Mutations in a minibinder against an Aeromicrobium MmcQ-like protein

The target was an MmcQ-like protein from Aeromicrobium. Its binding site spanned strands and adjoining loops, with aromatic and aliphatic side chains set among several lysines.

Target sequence: MTDVHAVCLALPGASLTFPFGEETAVFKVGGKVFAITAAESPTHVTLKAEPEEVTGLVDTYESVARGYHMNKKHWITVQVDGALPAGLVEELVEDSYDLVVDNLPARDRP

Starting minibinder, 82 residues: SEAEADAKEMQSIIELVTKLAAKQGEGDKMKAVAQEAVKTGKTEKFEEFAKSLMKVLKPVDAELMEDMSEGFVALVKKKAAQ

Folding the sequences together gives this model.
């Protein structure tokens, strides 16, 4: 089973914050959010994606939904329950990170 | 069902923003504004709710404020139309 916290923290310049209190982990790079999940024993992770990618993922995988509590055009929520193809959760985390980094000013990129 | 999932998400968001608003002394107001928007389905009430939501969210996390408030307002409008 994917360790979502470890995957997020391994990414360059990633930081962990708790803006809503101790139950919700918010991962940032360059001051921008790329992942939101439970602080302990996460069963899902909310990630940024391009709108056309959001549509395709939600249509393809029952374990992927439009972003919980977030703009549903730009965010997905992924269940980390082992039903997805191996490595897909990790890939989606990395894709979210890369999307956020690509939109940072060059000086703020890790 | 989708309608049941939307209702649970809406309740979760109302609880979250009410708790955050309470730290600012505005908890009862935030809950009332959210409930009125859902009850009436009126554009003016959604606009009032959106303003209140952004005011509560901005000091918590300004980076997420716009995406969260857009998502929440869209969900409330969808539920009110059902």
């Amino acid at each position: 089973m994917t360790d979502v916290h470890a995957v997020c923290l391994a990414l360059p310049g990633a930081s962990l914050t708790f803006p809503f209190g101790e139950e919700t982990a918010v991962f940032k790079v360059g001051g921008k959010v790329f992942a939101i999940t439970a602080a302990e024993s996460p069963t899902h992770v909310t990630l940024k994606a391009e709108p056309e990618e959001v549509t395709g993922l939600v249509d393809t995988y029952e374990s992927v939904a439009r972003g919980y509590h977030m703009n549903k055009k730009h965010w997905i929520t992924v269940q980390v329950d082992g039903a997805l193809p191996a490595g897909l959760v990790e890939e989606l985390v990395e894709d979210s990170y890369d999307l956020v980094v690509d939109n940072l000013p060059a000086r703020d990129r890790p | 069902s989708e309608a049941e999932a939307d209702a649970k998400e809406m309740q979760s968001i109302i609880e979250l923003v009410t708790k955050l608003a309470a730290k600012q002394g505005e908890g009862d107001k935030m809950k009332a504004v959210a409930q009125e928007a859902v009850k009436t389905g009126k554009t003016e009430k959604f606009e009032e709710f959106a303003k209140s939501l952004m005011k509560v969210l901005k000091p918590v996390d300004a980076e997420l404020m716009e995406d969260m408030s857009e998502g929440f307002v869209a969900l409330v409008k969808k539920k009110a139309a059902q």

All structures and binding outcomes here were computed, with no affinity measurements behind them.

The starting design, our initial baseline, engaged the target through two helices. From helix 1, Glu9, Ser12 and Ile13 met the target loop around His69, while Leu20 rested on target Phe20. From helix 4, Leu64 and Met68 covered target Phe20 and Met70, flanked by the binder's acidic Asp61, Glu63, Asp67 and Glu70.

Carrying Asp61Trp, the binder was predicted to be weaker than the baseline. The aspartate, on helix 4, had formed a salt bridge with target Lys28, and the mutant could not be placed reliably. A bulky, neutral indole was presumably a poor substitute for that small charged group.

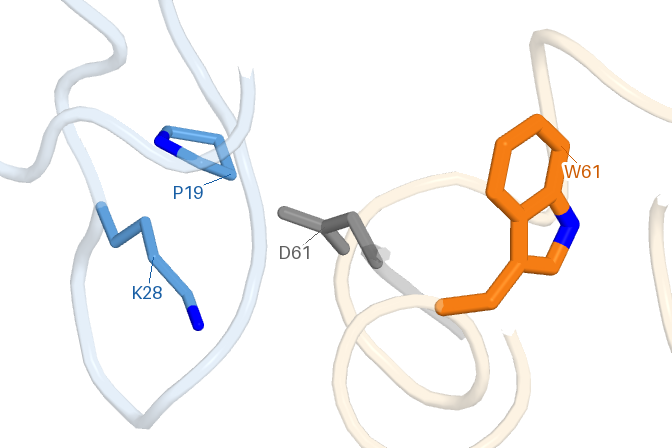
Asp61Trp with target Pro19 and Lys28, showing the old side chain in gray, the new one in orange and target residues in blue. Here and below, any dashes link polar atoms that lie close in one sampled model; the text goes by what most predictions agree on, which may be fewer bonds.

Glu9Lys was computed to be very unfavorable for binding. The glutamate had lain against target Tyr68, hydrogen-bonded to the His69 backbone and paired with Lys72. No dependable complex emerged, but a lysine could not accept that hydrogen bond and would probably repel Lys72.

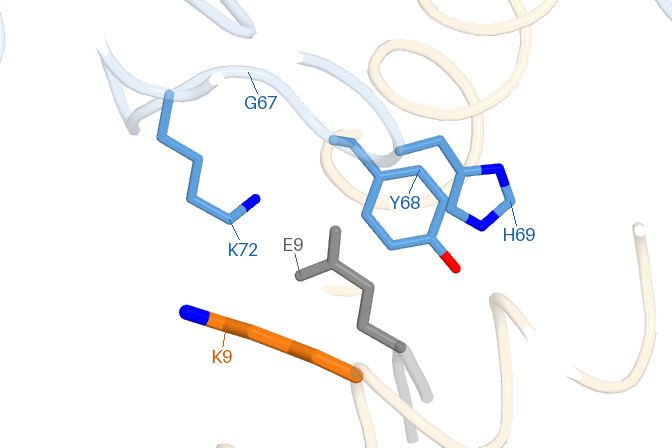
Glu9Lys laid onto the earlier design's pose, with target Gly67, Tyr68, His69 and Lys72.

All told, the Leu57Met mutant was predicted to bind about as well as the baseline. The leucine, in a binder loop, had made no persistent contact, whereas methionine reached target Phe20. That extra contact brought no evident benefit, and leucine was retained.

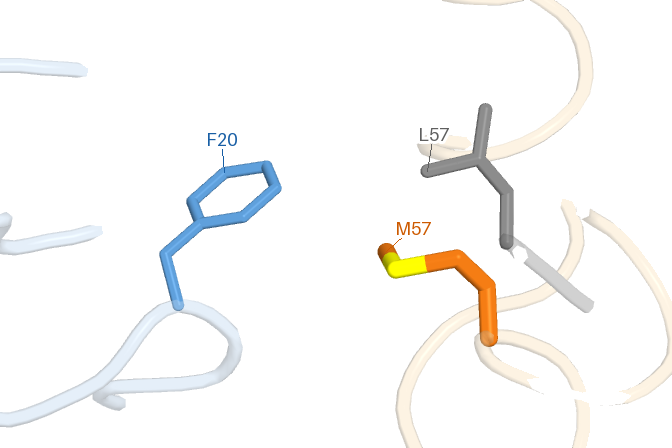
Leu57Met with target Phe20.

For Asp61Gln, the predicted binding outlook was negative. The mutant's position on the target was uncertain. Glutamine is polar but uncharged, so the result suggested that polarity alone could not replace the aspartate's pairing with target Lys28.

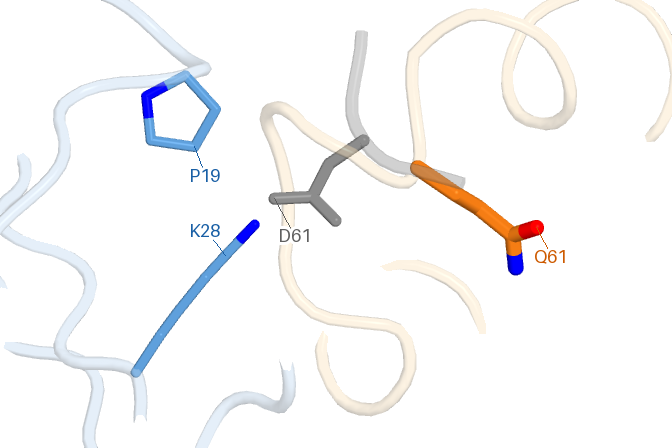
Asp61Gln superimposed on the earlier design's pose, with target Pro19 and Lys28.

Glu9Val, compared with the baseline, was predicted to reduce affinity sharply. No convincing binding mode was found. Valine lacks the reach and the carboxylate that had engaged target His69 and Lys72, so a large penalty apparently did not require charge reversal.

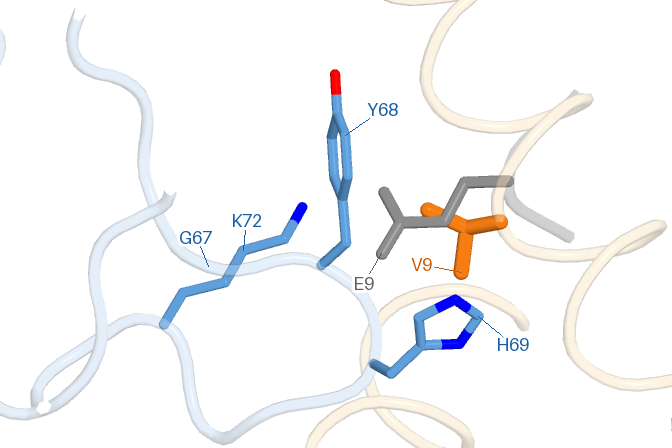
Glu9Val with target Gly67, Tyr68, His69 and Lys72.

For Glu15Pro, the computed call was greatly weakened binding. Glu15 had no consistent partner on the target, and the mutant gave no trustworthy complex, so contacts did not explain the loss. Proline lacks a backbone amide hydrogen and probably disrupted helix 1, which presented the residues facing target His69.

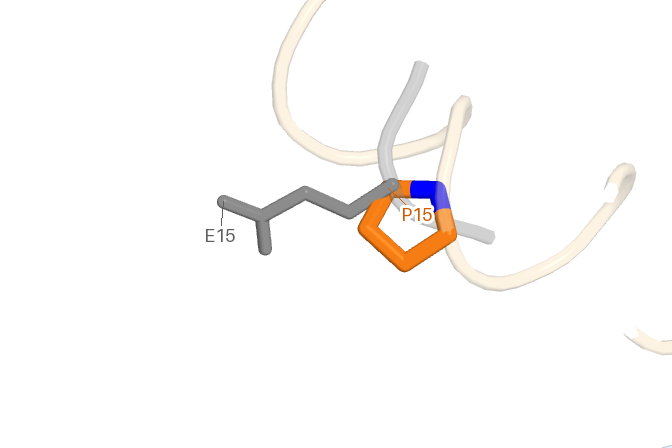
Glu15Pro, with no target residue near enough to be drawn.

With Glu9His, the binder was expected to be weaker than the baseline. Its placement was unresolved, but the penalty was smaller than with lysine or valine. Histidine might preserve some hydrogen bonding or packing near target Tyr68 and His69, although it offers no negative charge to Lys72.

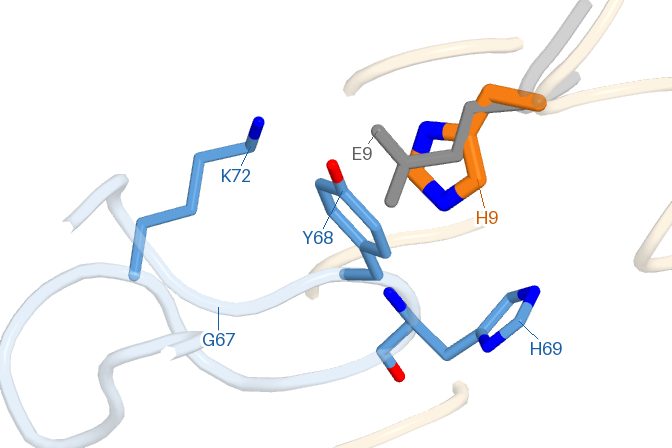
Glu9His with target Gly67, Tyr68, His69 and Lys72.

Asp61Asn was modelled as unfavorable for binding. It too lacked a well-defined complex. Asparagine keeps nearly the shape of aspartate without the charge, which made this the clearest hint that the salt bridge to target Lys28 mattered in the starting design.

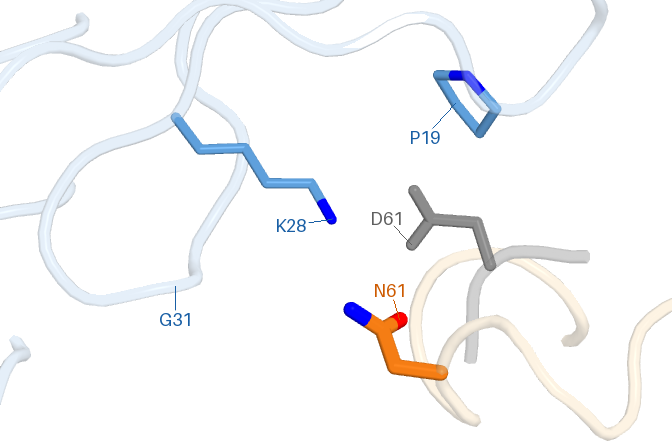
Asp61Asn laid onto the earlier design's pose, with target Pro19, Lys28 and Gly31.

Overall, the Met68Lys mutant was predicted to bind far more weakly. The methionine had extended from helix 4 onto target Phe20 and Met70. The mutant could not be positioned with confidence, probably because this nonpolar patch would bury the lysine's charge without a partner.

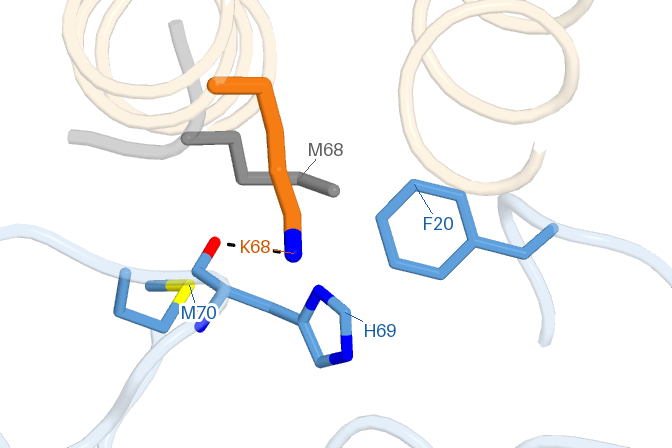
Met68Lys with target Phe20, His69 and Met70.

The computed outlook for Glu9Ile was strongly negative. Again there was no reliable bound structure. Like valine, isoleucine is beta-branched and nonpolar, and its extra carbon evidently could not make up for the polar links to target His69 and Lys72. The starting design remained the baseline.

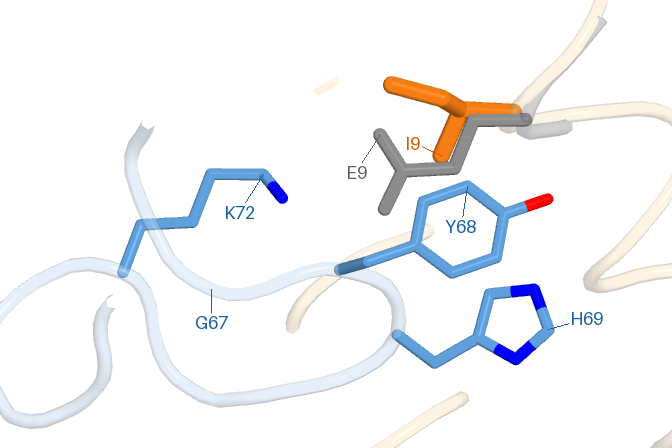
Glu9Ile superimposed on the earlier design's pose, with target Gly67, Tyr68, His69 and Lys72.

Relative to the baseline, Asp67Asn was predicted to enhance affinity greatly. The aspartate on helix 4 had packed against target Asn71 and Trp75, with a hydrogen bond to Trp75 and a backbone-to-backbone bond to Asn71. Asparagine kept all of these and added packing against target Met70. Nearby, binder Glu63 gained contact with target Val33 and binder Met65 with target Phe20, while binder Met68 lost contact with Met70. A neutral amide probably cost less to bury against this nonpolar surface than a carboxylate. The mutant became the baseline.

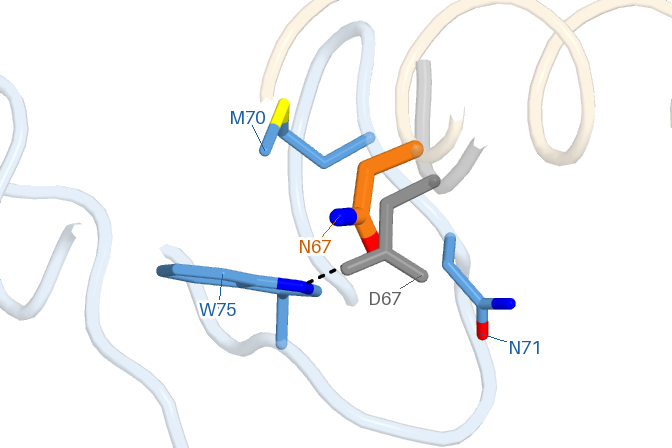
Asp67Asn with target Met70, Asn71 and Trp75.

For Ser12Gln, the prediction was much weaker binding than the new baseline. The serine on helix 1 had hydrogen-bonded to target Tyr68 and His69, whereas glutamine merely leaned on His69. The longer side chain probably could not position its polar end so close to the helix, and serine stayed.

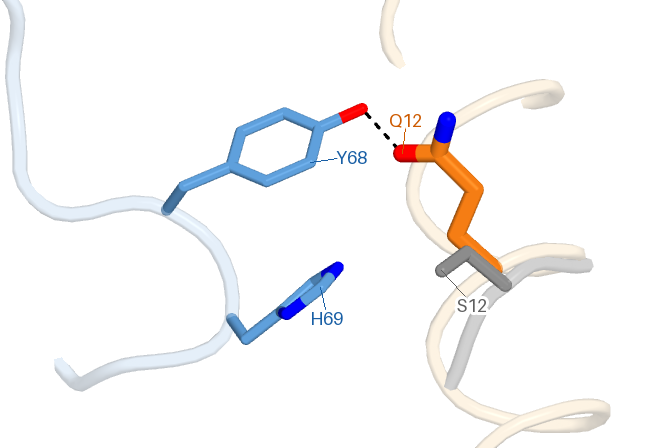
Ser12Gln with target Tyr68 and His69.

Carrying Pro59Ala, the binder was predicted to be stronger than the baseline. The proline on helix 4 had made no lasting target contact, and alanine only grazed target Gly31. Most changes lay elsewhere: binder Ser12 and Leu16 gained packing against target His69, and binder Lys19 gained a hydrogen bond to the target Phe20 backbone. In exchange, binder Ser12, Asp61 and Met65 lost their respective links to target Tyr68, Lys28 and Phe20. Removing the proline may have let the helices settle differently, in an arrangement that could do without the Asp61 salt bridge. The mutation joined Asp67Asn in the baseline.

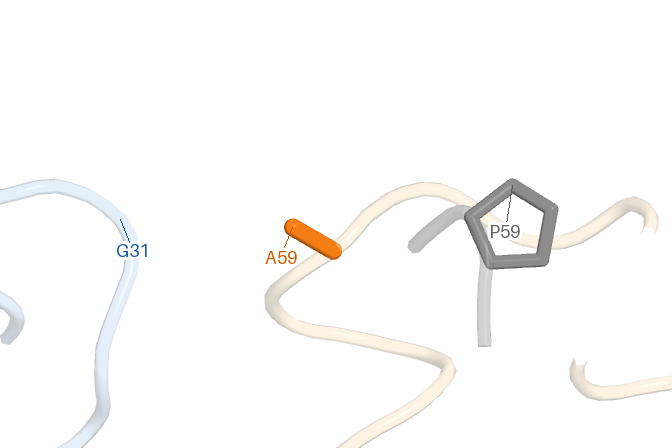
Pro59Ala with target Gly31, the old binder laid onto the new pose.

Gly71Asn was computed to be favorable for binding. The glycine on helix 4 had only brushed target Met70 and Asn71. The new side chain hydrogen-bonded to the backbone of target His69 and Met70 and packed against both, as well as Lys72. Binder Asn67 lost its backbone bond to target Asn71, but an amide able to engage the loop's main chain apparently outweighed that. This mutation was also carried forward.

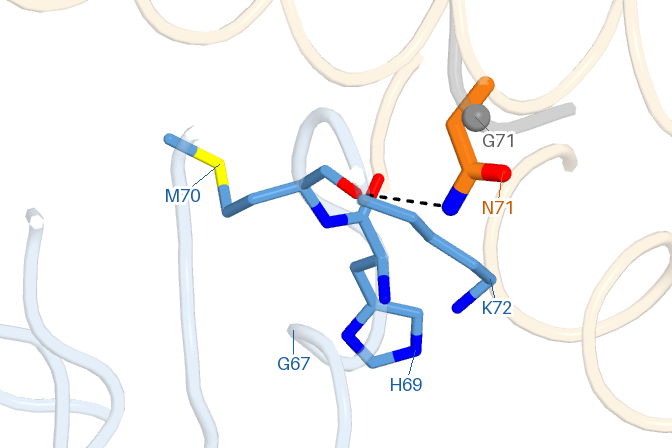
Gly71Asn with target Gly67, His69, Met70 and Lys72.

All told, the Glu63Tyr mutant was expected to bind far more weakly than that baseline. The glutamate on helix 4 had lain against target Lys32 and Val33 and hydrogen-bonded to the Val33 backbone. No credible complex was obtained with tyrosine, whose ring may have been too bulky to fit while keeping that bond.

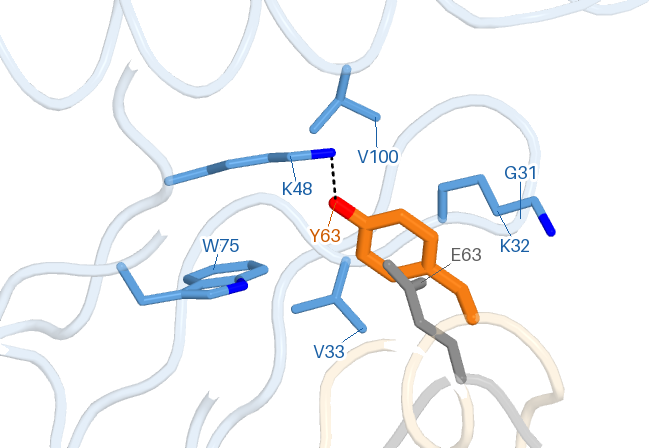
Glu63Tyr with target Gly31, Lys32, Val33, Lys48, Trp75 and Val100.

For Leu16Ile, the modelled binding outlook was strongly negative. Both side chains reached from helix 1 to target Phe20 and His69, although binder Lys19 lost its packing against Phe20 in the mutant. The contacts hardly explained so large an effect. Branching next to the backbone may have strained the helix or altered the fit.

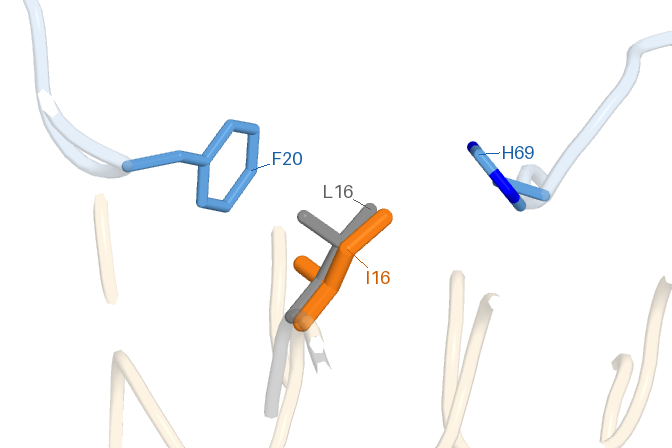
Leu16Ile with target Phe20 and His69.

The best design combined Pro59Ala, Asp67Asn and Gly71Asn. It was predicted to bind far better than the start, with a confidently modelled interface.

Final sequence: SEAEADAKEMQSIIELVTKLAAKQGEGDKMKAVAQEAVKTGKTEKFEEFAKSLMKVLKAVDAELMENMSENFVALVKKKAAQ

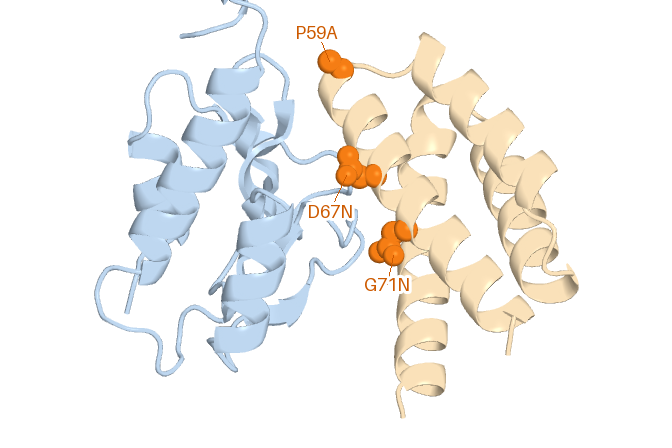
The whole final complex, with the target in pale blue, the binder in pale orange and side chains that differ from the start as orange spheres.

Against this target, the predictions favored a nonpolar center edged by well-placed polar groups. Binder Leu16, Leu20, Leu64 and Met68 gathered around target Phe20, and the latter two also covered target Met70. On binder helix 1, the preferred residues were glutamate at 9 to bridge the target's His69 backbone and Lys72, a small hydrogen-bonding serine at 12, and leucine at 16. On helix 4, they were alanine at 59, glutamate at 63 for the target's Val33 backbone, and neutral asparagines at 67 and 71 for target Trp75 and the His69 to Met70 backbone. Aspartate was preferred at binder position 61 in the starting design, though its salt bridge did not persist.

The predictions argued against removing the binder's carboxylate at 9, burying a charge at 68, placing a longer side chain at 12 or an aromatic ring at 63, introducing beta-branching at 16, and putting proline within the helices that carried the interface.